# Fitting a nanobody to a DUF1491 family protein

The edge of a beta sheet poses a mixed chemical problem. Its backbone offers hydrogen bonds that need precise alignment, while the side chains around it may be oily or charged. This site on a DUF1491 family protein from Devosiaceae combines an accessible strand, a neighboring helix and a hydrophobic surface bordered by arginines.

Here we compare a series of nanobody mutants against it. All structures are computed, and each effect comes from comparing predicted interfaces, with nothing measured in the lab.

The target sequence: MQQLRSDIWCAAFVRRHNDMGKFCVVSRRGDAIAGQIWIEVDHLDGTISLFTPAPGAMMDLPPEDRVFQKRFERADPITVKDRIAREIEFDQDLWVLSVDSRGDDLGLDMV

The starting nanobody: ELQLVESGGGLVQAGGSLTVSCAASGRTISDFIMGWSRQAPGKERELVAGILKSGNTGYADSVKGRFTISRDNAKNTLYLQMNSLKPEDTAMYYCAADESDIFSWDYPDGFDYWGQGTQVTVSG

This is the structural model for those sequences.
């Protein structure tokens, strides 16, 4: 099974949400081919949610599309930013996408 | 060919306000993603504000709530209104533009068009 390249997936995500009228950008570029993708959502109310790839143990087979989990829901921004910074220390190939949205329906495949 | 010229920089007291401008010529700025970048002595260039082709705006955490980016398509001019200025805001401020649809905070050198910059100095 083949997944889309990370850079193509990220570009499509950003364009889709900008077309919907959101502010959606790349906060950190990762590995173009296979970098894991984390998505932070600024709810514009002082809270941030964080979406990360779903653990493989929750799926019997690797999916063709990327599947996400909500690691943090409407959390303190410092907590989310610290978690991202720690992940970057261990995985320098990490992509971080940022979206401003009052809701949390991003059109993602969720567990 | 797009050309960008910044103006409006100067010396301002801490806590004060200043607006810098970026006059564009040759092309219509609504066809570009645009941003303001700054570079303090001995530091790397950093993006502080961005505006998408849609007109949606965003800010770096260090300036959020204090700076406002805006665009006047009729005058083909981009603005940065800076309020509550701090000494650490002292920098050369650059206008930048790119034809792509994708704005990246961590890749300021990815913009194809740059102005020459305008100096903002915050005393006190």
């Amino acid at each position: 099974m083949q997944q889309l390249r990370s850079d193509i997936w990220c570009a499509a995500f950003v364009r889709r949400h900008n077309d919907m009228g959101k502010f959606c950008v790349v906060s950190r570029r990762g590995d173009a081919i296979a970098g894991q993708i984390w998505i932070e959502v600024d709810h514009l109310d002082g809270t941030i949610s964080l979406f990360t790839p779903a653990p493989g143990a929750m799926m019997d087979l690797p999916p063709e599309d990327r599947v996400f989990q909500k690691r943090f829901e409407r959390a303190d921004p410092i907590t989310v930013k610290d978690r991202i910074a720690r992940e970057i220390e261990f995985d320098q190939d990490l992509w971080v996408l940022s979206v401003d949205s009052r809701g949390d329906d991003l059109g993602l495949d969720m567990v | 060919e797009l050309q960008l010229v910044e103006s409006g920089g100067g010396l301002v007291q801490a806590g004060g306000s200043l607006t810098v401008s970026c006059a564009a010529s040759g092309r219509t700025i609504s066809d570009f993603i645009m941003g303001w970048s700054r570079q303090a002595p001995g530091k790397e260039r950093e993006l502080v504000a961005g505006i998408l082709k849609s007109g949606n705006t965003g800010y770096a955490d260090s300036v959020k709530g204090r700076f406002t980016i805006s665009r006047d398509n009729a005058k083909n001019t981009l603005y940065l209104q800076m309020n509550s200025l701090k000494p650490e805001d002292t920098a050369m401020y650059y206008c930048a533009a790119d034809e792509s649809d994708i704005f990246s905070w961590d890749y300021p050198d990815g913009f194809d068009y740059w102005g020459q910059g305008t100096q903002v100095t915050v005393s006190g």

Numbering runs sequentially along each chain, without an antibody scheme. The nanobody starts with two binding loops on the site: CDR2 sits near target F23, and CDR3 follows the strand around target V26 and reaches the helix at R15. Each mutant is made from the best design so far, called the parent sequence.

1. What does T57Y do in CDR2? Its predicted effect is strongly negative. Binder T57 only grazes target F23, and with tyrosine there the nanobody has no reliable modelled placement. Two aromatic rings can pack well together, but this position may lack the room or the angle.

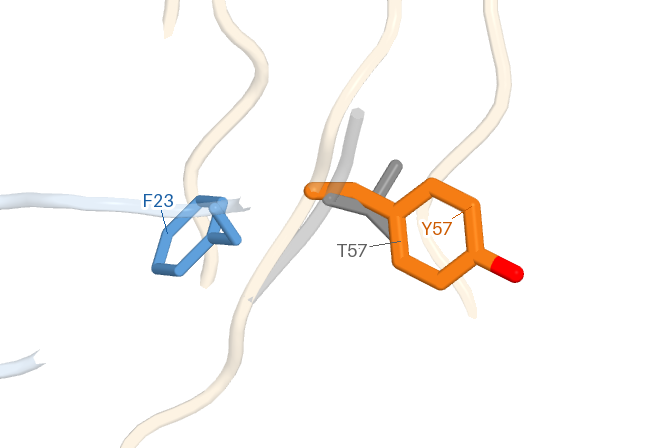
T57Y is overlaid on the parent's pose near target F23, with the old side chain gray, the new one orange and the target blue. Here and below, any dashes link polar atoms that lie close in one sampled model; some don't hold up in repeat predictions, and the text doesn't count them.

2. How does F103M fare in CDR3? The predicted effect is positive, and this mutant becomes the parent sequence. Like phenylalanine, methionine rests against target V25 and makes a backbone hydrogen bond to V26. Binder L52 also gains a contact with target N18, so the flexible side chain may let the whole nanobody settle more comfortably.

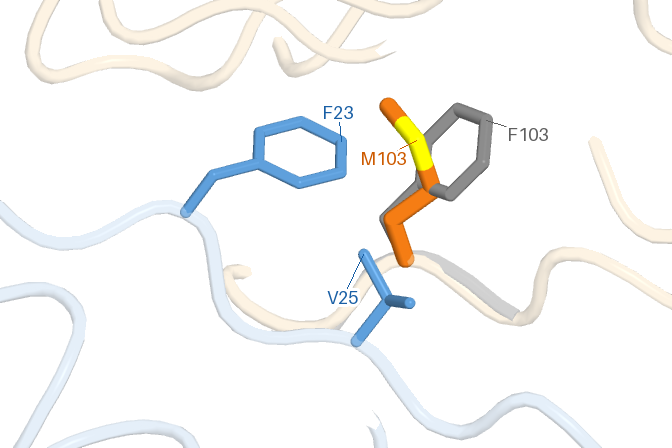
F103M is shown with target F23 and V25.

3. What happens when N56D in CDR2 accompanies I102K in CDR3? Together they have a large negative predicted effect. In the parent sequence, N56 hydrogen bonds to the backbone of target G21, and I102 lies against A11, V14 and R15 on the target helix. The mutant has no dependable pose. Lysine beside an arginine on a hydrophobic patch looks unfavorable, but neither substitution is tested alone.

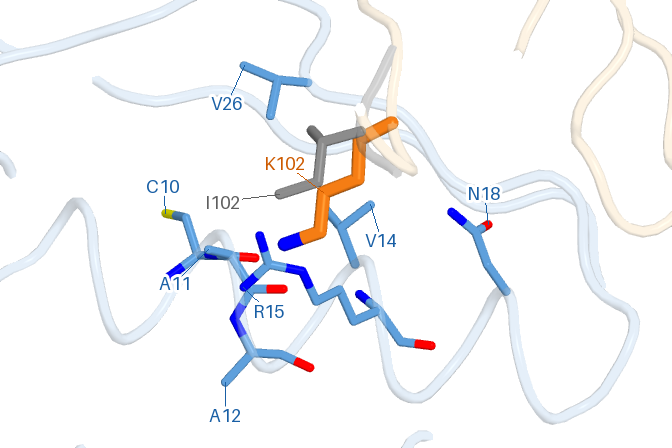
I102K is overlaid on the parent's pose beside target A11, V14 and R15.

4. What about M103L with W105I, both in CDR3? The predicted effect is sharply negative. Binder M103 and W105 both hydrogen bond to the backbone of target V26 and touch V25, with W105 also covering F23. The replacements remain hydrophobic, yet the docking becomes uncertain, suggesting that shape matters as well as oiliness.

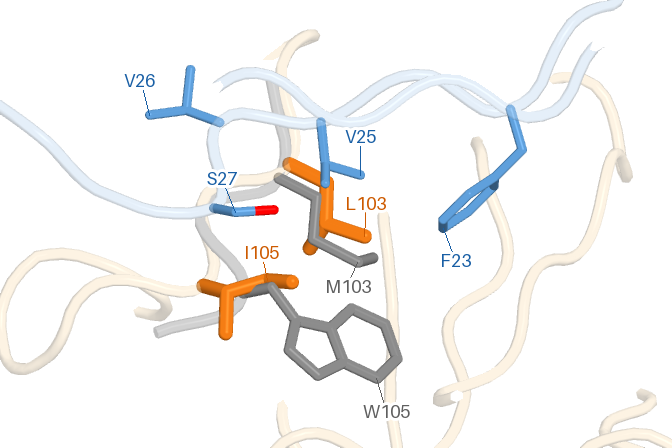
M103L and W105I appear with target F23, V25, V26 and S27.

5. How do L52Y in CDR2 and D106T in CDR3 perform together? Their predicted effect is strongly negative. Binder L52 normally nestles against target N18 and F23, while D106 meets target S27. No convincing complex emerges for the mutant, which could reflect crowding by tyrosine, loss of the aspartate, or both.

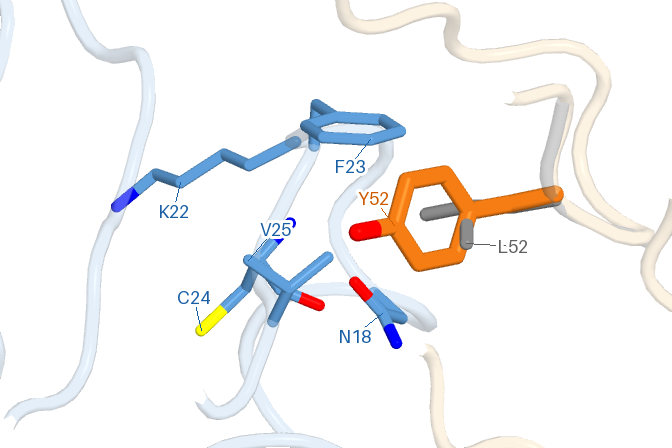
L52Y is superimposed on the parent's pose near target N18, F23 and V25.

6. What follows from T57I? A large negative effect is predicted. Binder T57 brushes target F23 and D100, and exchanging its hydroxyl for an ethyl group leaves the placement unresolved. Such light contacts do not explain so large a loss.

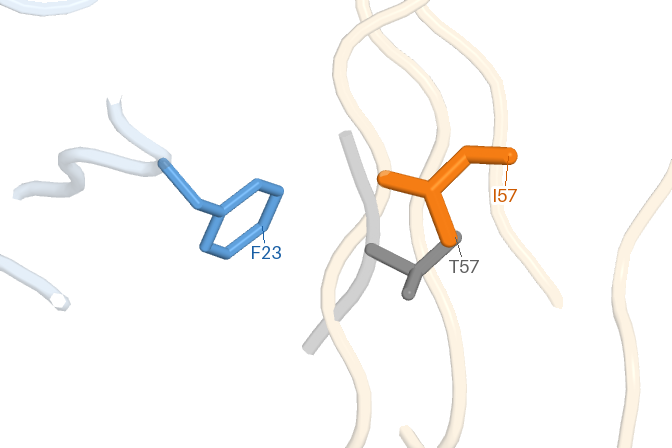
T57I is shown beside target F23.

7. What comes of pairing L52D with D106N? The pair is strongly negative in the prediction, with no trustworthy pose. One substitution puts a charge where leucine meets target N18 and F23, and the other removes a charge beside target S27. Burying a carboxylate against a ring is usually costly, though the two contributions cannot be separated here.

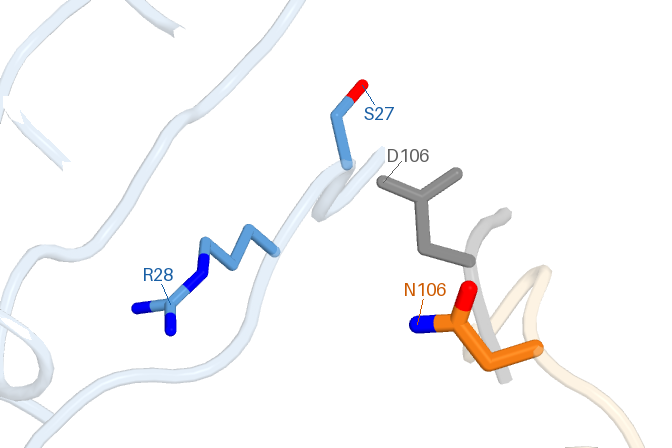
D106N is overlaid on the parent's pose with target S27 and R28.

8. How does M103F combined with W105M compare? Its predicted effect is heavily negative. Both positions normally grip the target strand at V25 and V26, and the mutant cannot be placed reliably. Because the starting nanobody docks with F103 and differs from this mutant only at 105, the likely cause is losing tryptophan's broad ring against target F23.

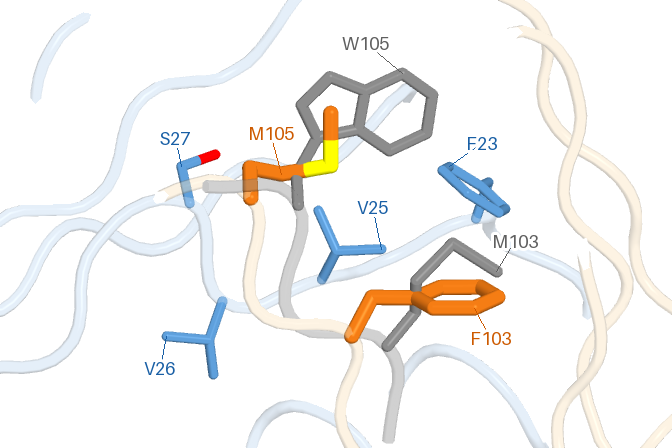
M103F and W105M appear alongside target F23, V25, V26 and S27.

9. What does S54N change in CDR2? The predicted effect is about neutral, so the parent sequence keeps serine. Where S54 hardly reaches target N18, the longer asparagine hydrogen bonds to its backbone. Meanwhile binder D106 loses its contact with target S27, and the gain and loss may cancel.

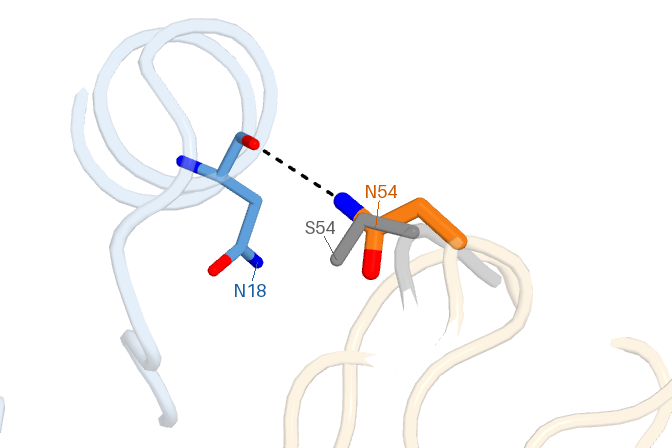
S54N is shown next to target N18.

10. Where does N56A lead? It has a positive predicted effect and is carried into the parent sequence. Asparagine's hydrogen bond and contact with target G21 give way to alanine packing against F23. An exposed hydrogen bond competes with water, so a methyl group on an aromatic ring may be worth more here.

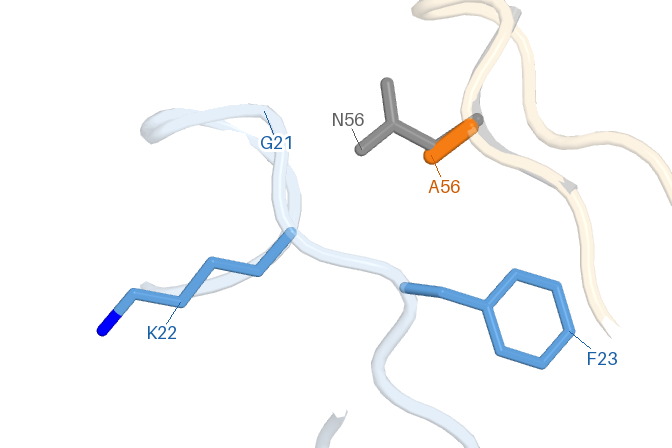
N56A is shown with target G21, K22 and F23.

11. What is the result of M103D? The effect is predicted to be very negative, and no clear binding mode remains. Methionine covers target V25 beside the backbone pairing with V26. Aspartate would probably have to shed water in this nonpolar setting and get little in return.

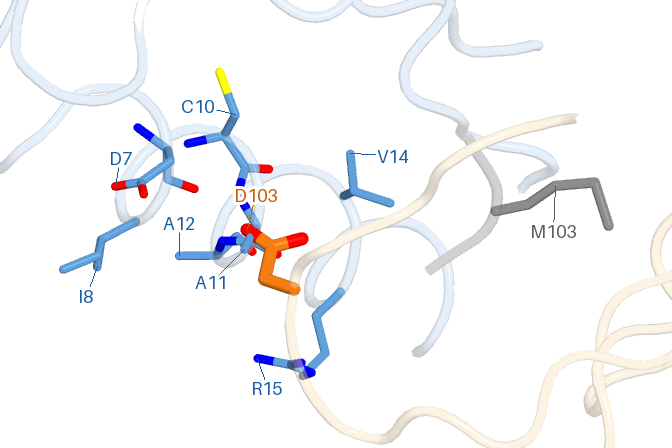
M103D is laid onto the parent's pose near target D7, A11, V14 and R15.

12. How does the nanobody respond to T57M plus W105D? The prediction is a large negative effect, with the pose left uncertain. Binder T57 skims target F23 and D100, whereas W105 lies on F23 and V25 and pairs with V26. Trading that ring for a small acid plausibly hurts, but position 57 is also sensitive on its own.

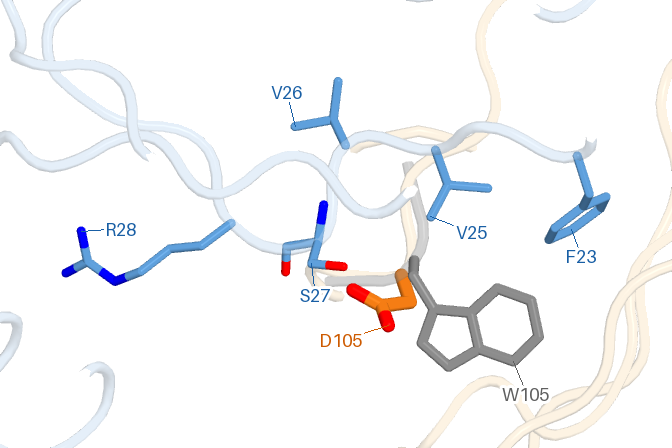
W105D appears with target F23 and the strand from V25 to R28.

13. What do A56M and D106T do together? They are strongly negative in predicted effect. Binder A56 touches target F23, while D106 now rests against target S27 and R28 and hydrogen bonds to the backbone of R29. The mutant has no settled placement, and this pair alone cannot distinguish added bulk in CDR2 from lost polar contacts in CDR3.

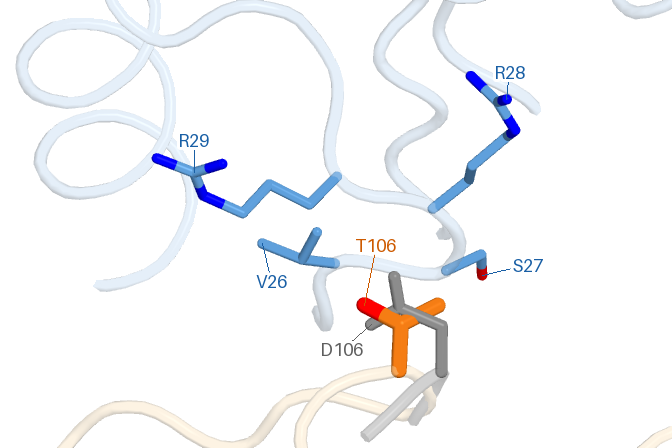
D106T is shown with target V26, S27, R28 and R29.

14. What about D106Y? The predicted effect is negative by a wide margin. Tyrosine still meets target S27 but loses aspartate's contact with R28 and hydrogen bond to R29. Binder framework residue D61 also ends up near target D42, suggesting a shifted pose that brings like charges together.

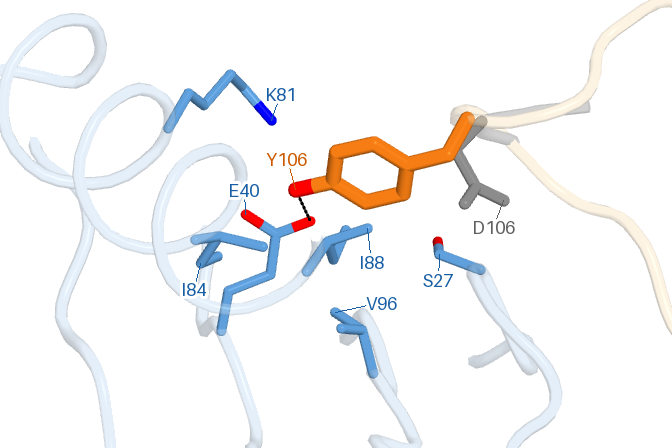
D106Y is shown with the parent laid onto the mutant's pose, near target S27, E40, K81 and I84.

15. How does D106T behave alone? Its predicted effect is strongly negative, and no credible pose replaces the contacts with target S27, R28 and R29. A short carboxylate seems suited to this arginine-rich stretch in a way that neither threonine nor tyrosine is. This substitution is enough to account for mutant 13, leaving the effect of A56M unknown.

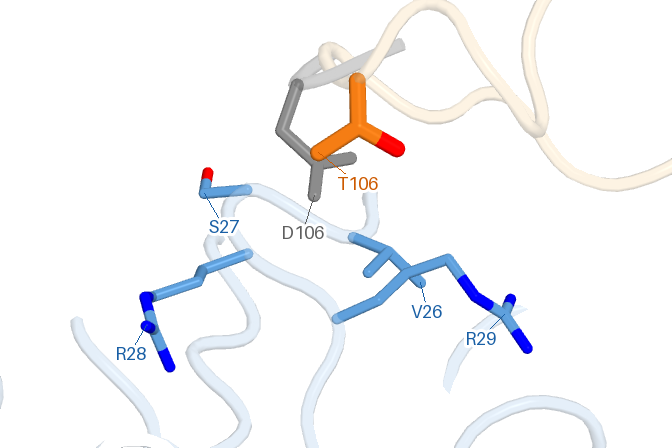
D106T appears beside the target segment from V26 to R29.

16. What happens with W105G and D106F? A strongly negative effect is predicted, without a dependable docking. Glycine removes the ring covering target F23 and V25 and may loosen the backbone that pairs with V26. Phenylalanine has no side-chain group to take over aspartate's hydrogen bond to target R29. Either change could be responsible.

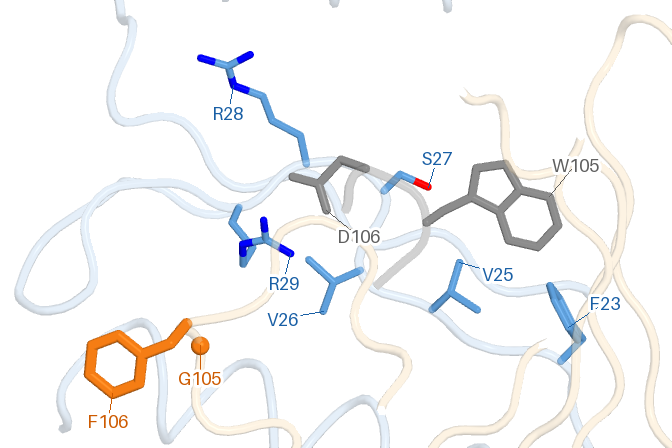
W105G and D106F are overlaid on the parent's pose with target F23 and V25 through R29.

17. How does G58E fare in CDR2? It comes out strongly negative in the prediction. Binder G58 makes only glancing contact with target F23, and the mutant's placement is unreliable. Glutamate may crowd that ring or be repelled by nearby target D100.

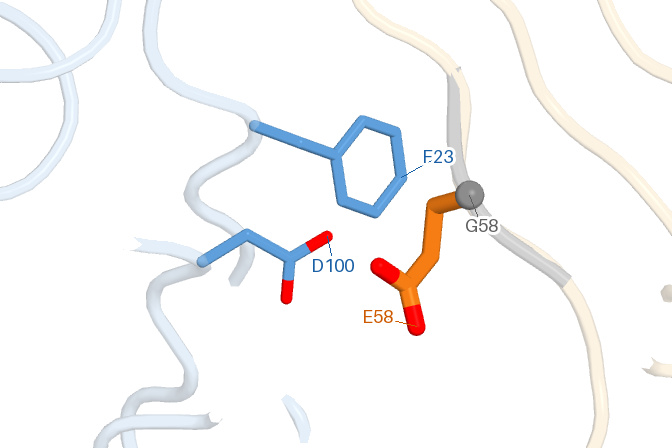
G58E is superimposed on the parent's pose near target F23 and D100.

18. What do S104Y and Y107D do in CDR3? Their predicted effect is strongly positive, and both enter the parent sequence. Serine scarcely reaches target V26 and R29, whereas Y104 packs against both. At binder position 107, tyrosine's contact with R29 becomes a salt bridge. The arginine thus has both a ring to lie against and an opposite charge, though the share due to each substitution is unknown.

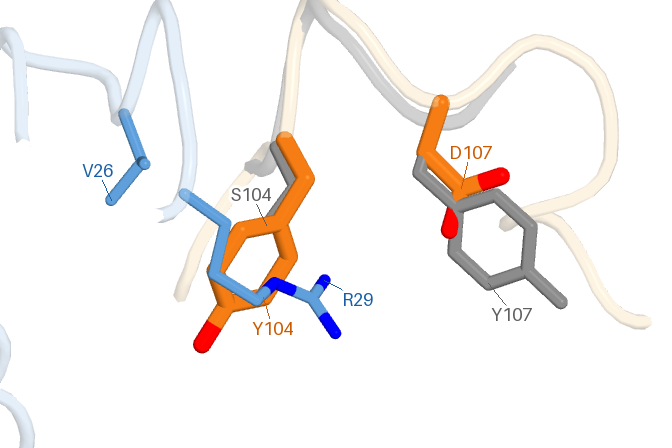
S104Y and Y107D are shown with target V26 and R29.

19. What does Y104W bring? The predicted effect is negative, so tyrosine stays. Tryptophan retains the contacts with target V26 and R29 and adds target W95, but binder D107 loses its salt bridge to R29. The larger ring may disturb that charge pair at a cost the extra packing cannot repay.

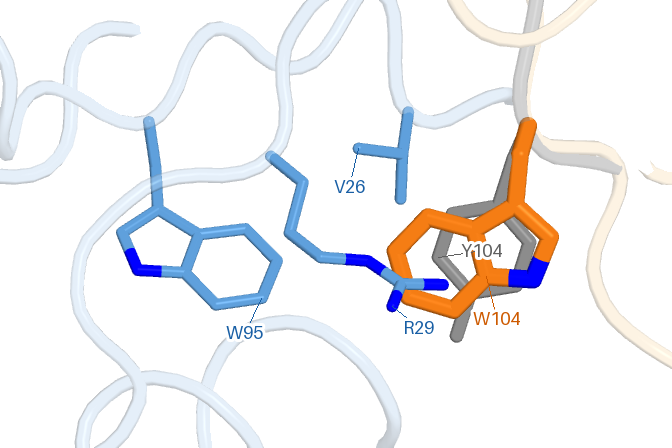
Y104W is shown with target V26, R29 and W95.

The best design overall is mutant 18, which carries N56A, F103M, S104Y and Y107D. It ranks far above the starting nanobody, and its interface is predicted with confidence.

Its sequence: ELQLVESGGGLVQAGGSLTVSCAASGRTISDFIMGWSRQAPGKERELVAGILKSGATGYADSVKGRFTISRDNAKNTLYLQMNSLKPEDTAMYYCAADESDIMYWDDPDGFDYWGQGTQVTVSG

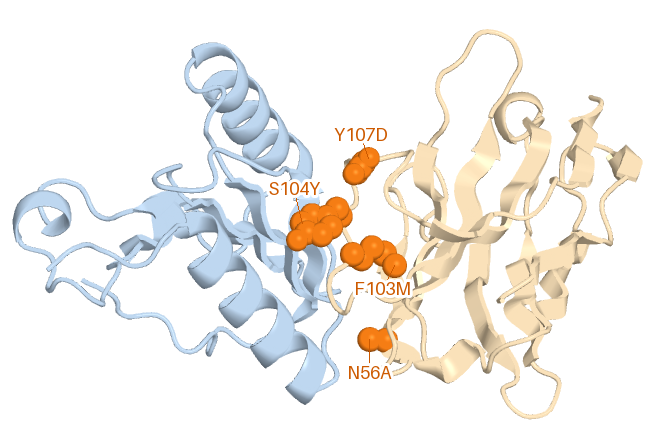
The final complex has the target in pale blue and the nanobody in pale orange, with side chains that differ from the start as orange spheres.

The predictions favor a binder whose CDR3 pairs with the backbone of target V26 through positions 103 and 105 while covering the hydrophobic surface alongside. Methionine is preferred to phenylalanine at 103, against target V25, and tryptophan fits at 105, against target F23. Every mutant lacking that tryptophan fares poorly, although each carries a second substitution. In CDR2, nonpolar L52 and a small alanine at 56 complete the packing around the same target ring.

Around this center, the favored design meets the target's arginines with acids and packing side chains. Binder D101 forms a salt bridge with target R15 while I102 rests on the helix. Binder D106 holds the backbone of target R29, and Y104 and D107 give that arginine a ring and a countercharge. The final model adds framework salt bridges from binder D61 to target K81 and from binder K64 to target D42, though no mutant probes these two positions or D101 directly.

The predictions argue against putting charge on the hydrophobic center, replacing D106, or enlarging binder T57 and G58, however light their contacts look. They also favor keeping the salt bridge from D107 over gaining more contact with a bigger ring at 104.